# Interface variants of an antibody Fv against a B5 domain

## The starting complex

The starting design is an antibody Fv modelled against the B5 domain of the phenylalanine--tRNA ligase beta subunit from Rhodospirillum rubrum. All structures are predictions, and the binding outcomes are computed from them rather than measured.

Target sequence: VWRRTIALRPARVARLGGVAVERAEMVAKLRALGCTVEDDGAEALRVDPPSWRVDIGAEHDLIEEVVRLHGFDLVPA

Starting design: VH: QVQLVQSGAEVKKPGASVKVSCKAFGYTFTSGYIHWVRQAPGQGLEWVGWINLSNGGTKYAQKFQGRVTMTRDTSISTAYMELSRLRSDDTAVYYCARGVLIIGYITLDVWGQGTMVTVSS VL: DIQMTQSPSSVSASVGDRVTIACRASQDIRSYLNWYQQRPGKAPQLLIYAASSLQSGVPSRFSGSGSGTDFTLTINSLQPEDFATYYCQQNFQPSGTFGGGTKLEIK

Here is the predicted structure of the unmutated complex.
Amino acid sequence: VWRRTIALRPARVARLGGVAVERAEMVAKLRALGCTVEDDGAEALRVDPPSWRVDIGAEHDLIEEVVRLHGFDLVPA
Amino acid sequence: QVQLVQSGAEVKKPGASVKVSCKAFGYTFTSGYIHWVRQAPGQGLEWVGWINLSNGGTKYAQKFQGRVTMTRDTSISTAYMELSRLRSDDTAVYYCARGVLIIGYITLDVWGQGTMVTVSS
Amino acid sequence: DIQMTQSPSSVSASVGDRVTIACRASQDIRSYLNWYQQRPGKAPQLLIYAASSLQSGVPSRFSGSGSGTDFTLTINSLQPEDFATYYCQQNFQPSGTFGGGTKLEIK
């Protein structure tokens, strides 16, 4: 139903989300949600959310999901 | 099939510690989570915390921070929860449950049988 | 922390009835809501995840709905084995809190 590409800038995840998440981990987390992610090395990732996630419509929604999933994947100290 | 089997009932005095084990059968104990959830007699479910099986990372409910330690030994497919400085209001059945992440959703899809911990003077 | 409020705290019903149980979150949790059933003396069992997705092996008389803050579990044509306590749980945050439970009693 929803077919829209959202640009996600990895630097904004740290700035707005307050957590350090590696670019590759962002891609992995978003793919685990069912997103299609294109990473060509550009500043922004190109992210297509799955059709059932009508609640994901903008960059801030993706940032929230990355931050949320980061909290579940805590790295040992 | 997938099964979690917990250690037996414990009776403890206030101030003591208890360590409950949770042994997994029927799946690879290397990813996902083990959650610990307790239930005081006649009361609802209370989340205690989880351990991430892949990296050993933990998250504890604030009320247990500083008193609970969760560990795992992947070589024997076993998770542990240790609760220290026990009080009478820690009397509860303690459950372990397998937490799985499916397309961003965490579910507790398999539960152990529960371990009764009784704290009495 | 996200608070989960269930209502009613208990309900009496007869076999064959349709029963609806509500769960409200203190903030928007999108669809990150699970439902569990706990029969007397047993461990809880997962019924529904992602607010509305039925766990494998769960009878189709169970259904879930809602998003955001308001969620509903519905049991159509209540069976004797359905007399149990039902819990919602948010998993939007890593510290997954449970609702207080709804006890479903016969009669």

Numbering runs sequentially along each chain and follows no antibody convention. Binder residues carry the prefix VH or VL, and residues without a prefix belong to the target.

The light chain covers a charged surface. VL R30 forms salt bridges with target D55, D61 and E64, while VL Y32 hydrogen-bonds to R53, E65 and R68. Target R68 also bonds to the backbones of VL N91 and VH G104. Nearby, target F72 is surrounded by VH Y33, VH W50, VH I106 and VL P94, and VH I103 rests against W52 in a target loop.

Each candidate is made from, and compared with, the parent sequence, meaning the best design up to that point.

## The W52 patch and the helix bearing R68

The predicted effect of VH I103F on binding, judged against the parent sequence, is an improvement. Isoleucine at this CDR-H3 position contacts only target W52, whereas phenylalanine also reaches L33 and G34. The broad, flat ring probably covers more of this nonpolar patch. The mutation is carried forward.

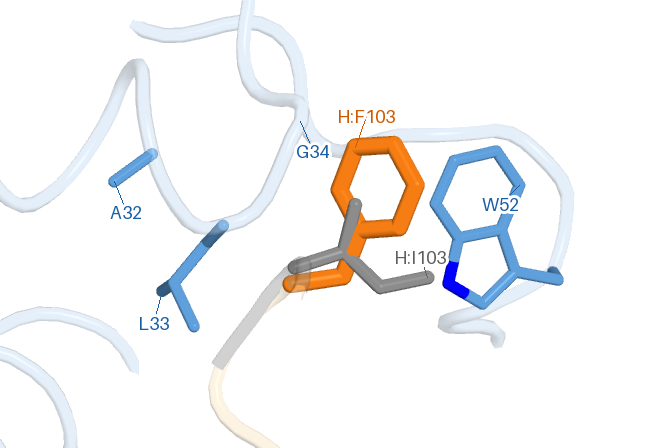
VH I103F beside target A32, L33, G34 and W52, with the old side chain in gray, the new one in orange and target residues in blue. Here and below, any dashes link polar atoms that lie close in one sampled model; the discussion ignores those that don't recur across predictions.

Checked in silico, VL Y32P looks like a severe downgrade. The tyrosine in CDR-L1 hydrogen-bonds to target R53, E65 and R68 and lies against the latter two. With proline, the prediction gives no reliable placement, so new contacts cannot be described. Proline lacks both the aromatic ring and the hydroxyl, and it may also distort the loop. The tyrosine stays.

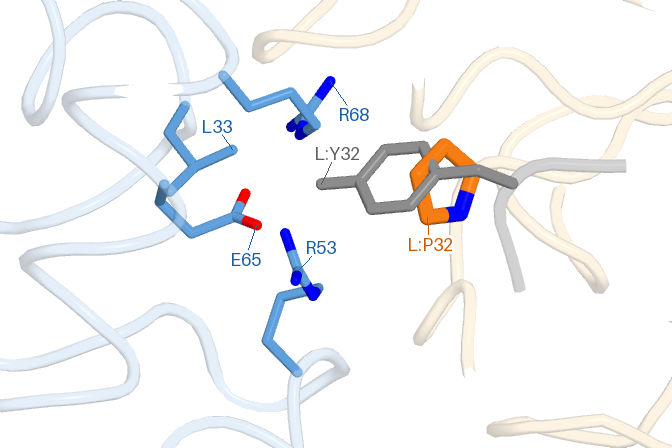
VL Y32P with target L33, R53, E65 and R68.

For VH F103M, the predicted binding outlook is negative. Methionine keeps the contact with target W52 but gives up L33 and G34, and the backbone hydrogen bond from VL N91 to R68 also disappears. Both methionine and isoleucine reach only W52, which suggests that ring shape matters here as well as hydrophobicity. The parent sequence keeps phenylalanine.

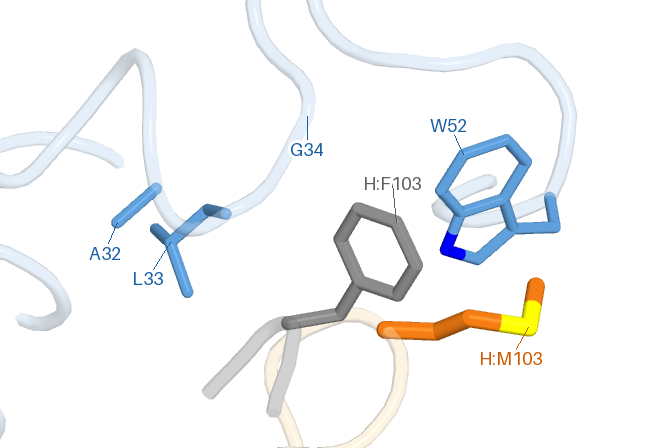
VH F103M with target A32, L33, G34 and W52.

Should the binder carry VL Y32E, its affinity for the target is predicted to fall sharply. In place of the tyrosine's network with target R53, E65 and R68, the model offers no dependable arrangement. Glutamate could in principle pair with either arginine, but it would also bring negative charge near E65 and has no ring to lay against the helix. The candidate is set aside.

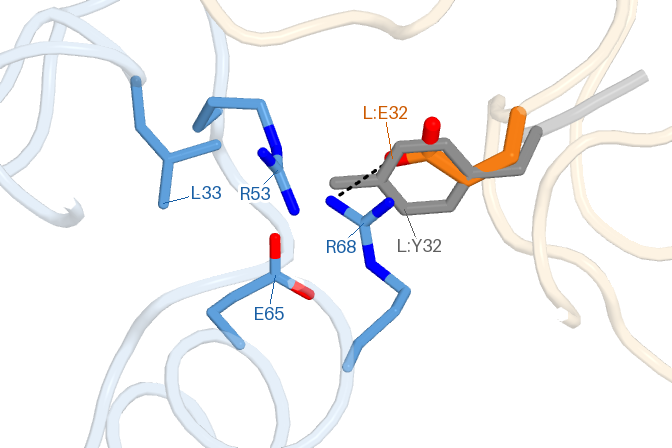
VL Y32E with target L33, R53, E65 and R68.

## The acidic patch around E64

Together, VL F92Y and VL G96S in CDR-L3 have a favorable computed effect on binding. Tyrosine preserves the phenylalanine's packing against target E64 and R68 and adds a hydrogen bond to E64. VL position 96 makes no lasting target contact as either glycine or serine. The added bond is a plausible source of the gain, although an indirect contribution from serine cannot be excluded. Both mutations enter the parent sequence.

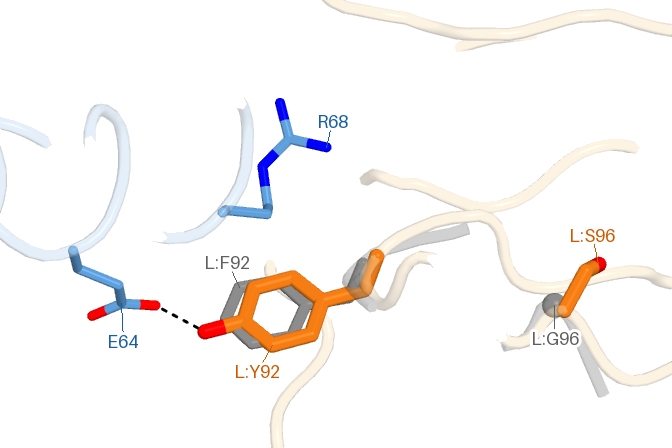
VL F92Y and VL G96S with target E64 and R68.

In silico, VL R30M appears to be a major downgrade. The CDR-L1 arginine pairs with target D55, D61 and E64 and hydrogen-bonds to the D55 backbone, while methionine merely rests against D55. A hydrogen bond between VH N55 and target D73 is also lost. Removing a positive charge near target R53 apparently does little to offset the missing salt bridges, and arginine is retained.

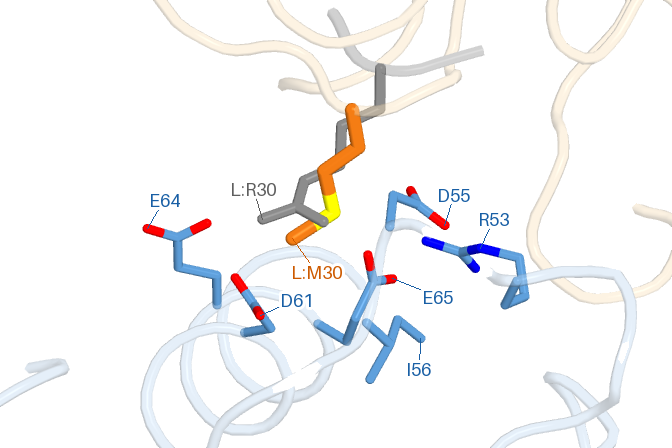
VL R30M with target R53, D55, D61 and E64.

The modelled binding outlook for VL R30G with VL N91T is strongly negative. Glycine makes none of the arginine's contacts with the acidic patch. Threonine only grazes target R68 and F72, without the backbone bond that asparagine made to R68. VL Y32 gains packing against R53, but VH N52 and VH N55 lose hydrogen bonds to D73, and VH L101 loses contact with L74. The lost charge probably matters, as it seems to with methionine, though the two mutations cannot be separated. Neither is kept.

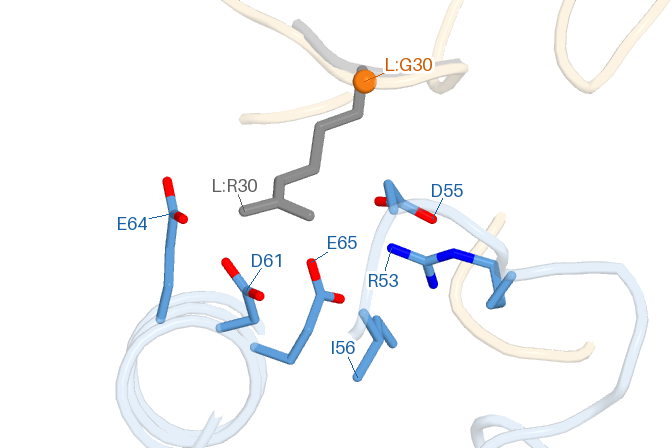
VL R30G with target R53, D55, D61 and E64.

## The heavy-chain loops around L69, F72 and D73

Should the binder carry VH W50I and VH G104E, its affinity is expected to hold roughly steady. In CDR-H2, the tryptophan's contact with target F72 gives way to an isoleucine contact with L74. In CDR-H3, glutamate lies against A32, L33 and L69, and the glycine's backbone bond to R68 is gone. Neighboring contacts also shift: VH N52 meets L74 as VH L101 leaves it, and VH N55 moves its hydrogen bond to the D73 backbone and touches P76. Gains and losses may cancel, and the parent sequence is unchanged.

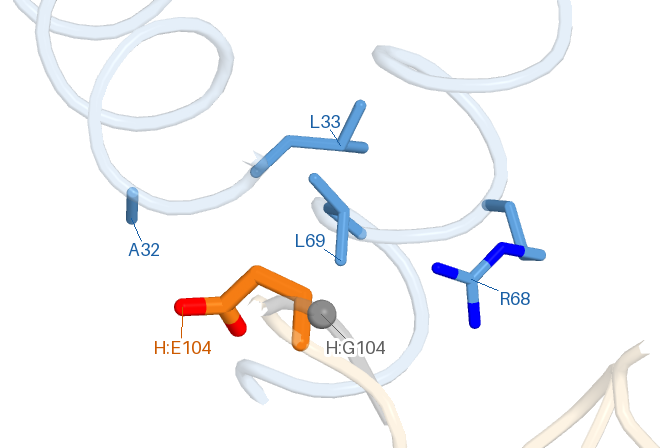
VH G104E with target A32, L33, R68 and L69.

The computed effect of VH N52L on binding is about neutral. Asparagine in CDR-H2 hydrogen-bonds to the backbone of target F72 and D73. Leucine instead packs against D73, and VH N55 loses its bond to that residue. The new packing may compensate for polar contacts of modest value, but the mutation is not adopted.

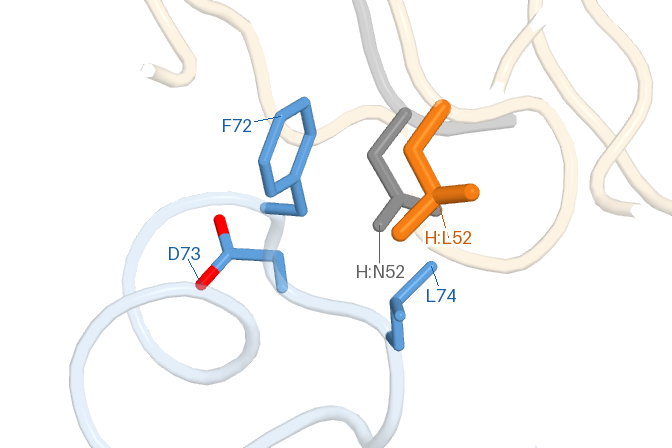
VH N52L with target F72, D73 and L74.

Evaluated computationally, VH I106M looks like an upgrade. Both side chains contact target F72 from CDR-H3, but with methionine VH L101 also settles against that ring, while VH N55 loses a hydrogen bond to D73. The flexible, unbranched side chain may allow a closer hydrophobic fit around F72. This mutation joins the parent sequence.

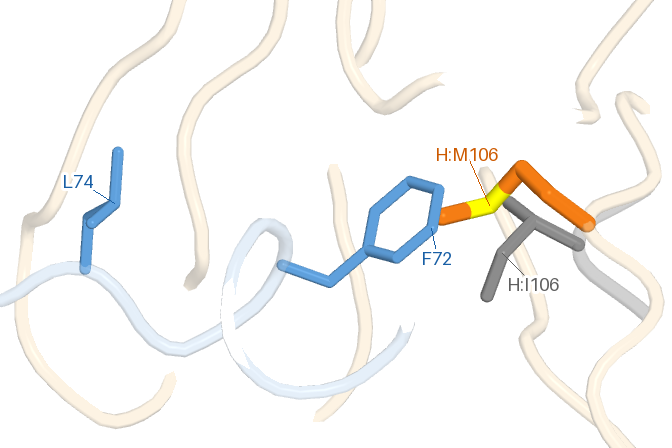
VH I106M with target F72 and L74.

If the binder carries VH G104Y, its predicted affinity drops steeply. Tyrosine reaches target A32, L33 and L69 and forfeits the backbone bond to R68. Although VL R30 gains packing against D55, target F72 loses its packing with VH Y33 and VH L101 and its backbone bond with VH N52. Glutamate makes the same local exchange in a neutral candidate, so the disturbance around F72, perhaps caused by the bulky ring, is the likelier explanation. Glycine remains.

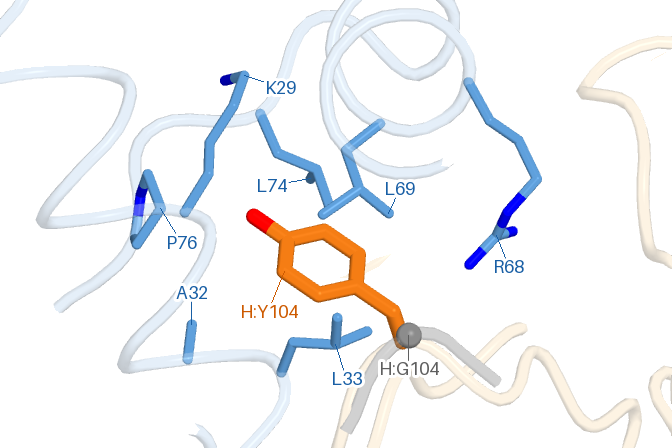
VH G104Y with target A32, L33, R68, L69 and L74.

## The light-chain contacts with R68

For VL Y32D combined with VL N91W, the computed binding outlook is very poor. Aspartate forms a salt bridge with target R68, replacing the tyrosine's hydrogen bonds and packing across R53, E65 and R68. Tryptophan contacts F72 but lacks the asparagine's backbone bond to R68. Hydrogen bonds from VL R30 to the D55 backbone and from the VL Y92 backbone to R68 vanish too. The new contacts seem a poor substitute for this network, and the pair is dropped.

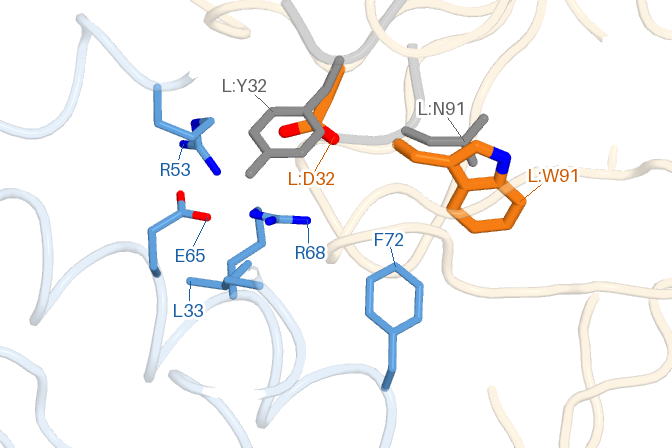
VL Y32D and VL N91W with target R53, E65, R68 and F72.

Judged against the parent sequence, the effect of VL Y32H is a reduction in predicted binding. Where tyrosine engages target R53, E65 and R68, histidine only brushes R68. VL N91 loses its backbone bond to R68 and VL Y92 its packing against E64, though VH N55 gains contact with V75 and VL R30 packs against D55. The penalty is milder than with proline or glutamate, possibly because a smaller aromatic ring partly fills the space. Tyrosine is kept.

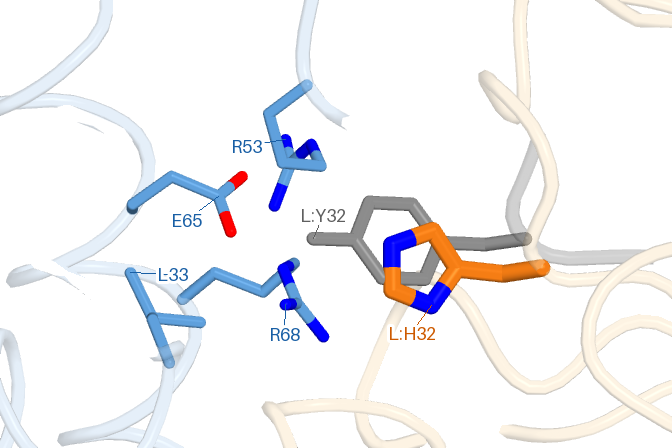
VL Y32H with target L33, R53, E65 and R68.

## Heavy-chain positions facing D73, R53 and L69

Modelled together, VH G57E and VH Y105W look like a large downgrade. The CDR-H2 glycine lies just within reach of target L74 and P76, whereas glutamate sits against the similarly charged D73. In CDR-H3, tryptophan packs against R53, where tyrosine only skims W52 and R53. Repulsion from D73 is a reasonable explanation, but a cost from the larger ring is also possible. Neither mutation is carried forward.

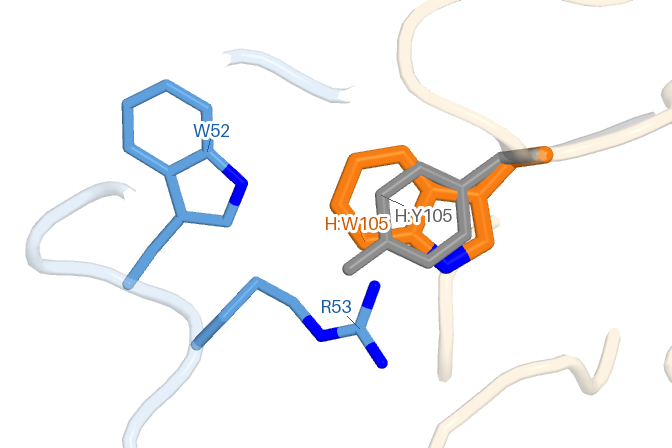
VH Y105W with target W52 and R53.

Should the binder carry VH N52R and VH G104L, its affinity is expected to fall substantially. Arginine trades the asparagine's bond to the target F72 backbone for packing and a salt bridge with D73. Leucine contacts A32, L33 and L69 in place of the glycine's backbone bond to R68. VH L101 also loses F72, and VL N91 loses its backbone bond to R68. Disruption around these two central target residues may outweigh the additions, although neither mutation can be singled out. The parent sequence stands.

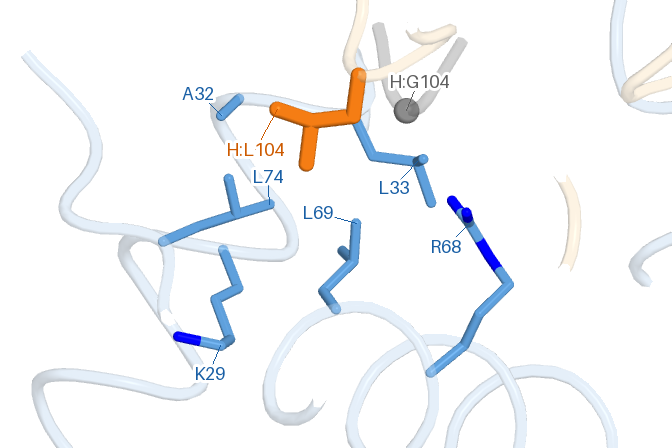
VH G104L with target A32, L33, R68 and L69.

## The whole interface

The best design overall carries VH I103F, VH I106M, VL F92Y and VL G96S. Its predicted binding is far better than that of the starting design, and its interface is modelled with confidence.

Final design: VH: QVQLVQSGAEVKKPGASVKVSCKAFGYTFTSGYIHWVRQAPGQGLEWVGWINLSNGGTKYAQKFQGRVTMTRDTSISTAYMELSRLRSDDTAVYYCARGVLIFGYMTLDVWGQGTMVTVSS VL: DIQMTQSPSSVSASVGDRVTIACRASQDIRSYLNWYQQRPGKAPQLLIYAASSLQSGVPSRFSGSGSGTDFTLTINSLQPEDFATYYCQQNYQPSSTFGGGTKLEIK

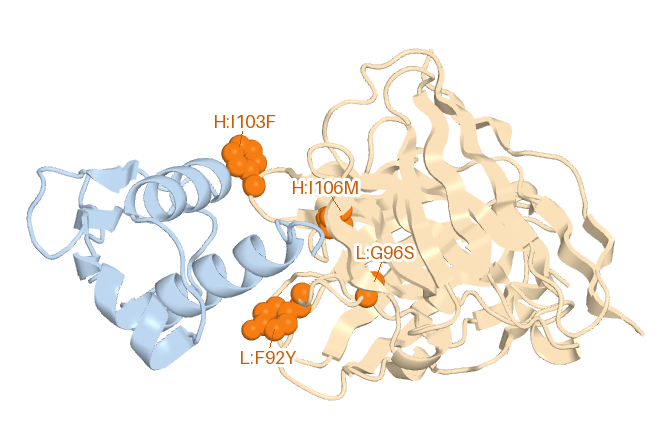
The final complex, with the target in pale blue, the binder in pale orange and the side chains that differ from the start as orange spheres.

On the target's charged surface, the predictions favor arginine at VL 30 to pair with D55, D61 and E64, and tyrosine at VL 32 to combine packing with hydrogen bonds across R53, E65 and R68. Tyrosine at VL 92 adds a bond to E64, though its benefit is seen only alongside serine at VL 96. On the nonpolar surfaces, they favor phenylalanine at VH 103 to span L33, G34 and W52, and methionine at VH 106 within the hydrophobic group enclosing F72.

Glycine is the best-supported choice at VH 104, with glutamate tolerated in combination with VH W50I, and VH 52 accepts asparagine or leucine. The predictions argue against removing the charge at VL 30, replacing the tyrosine at VL 32 or putting a bulky ring at VH 104, and less certainly against placing an acid beside target D73. New contacts tend not to help when they come at the expense of those around both R68 and F72.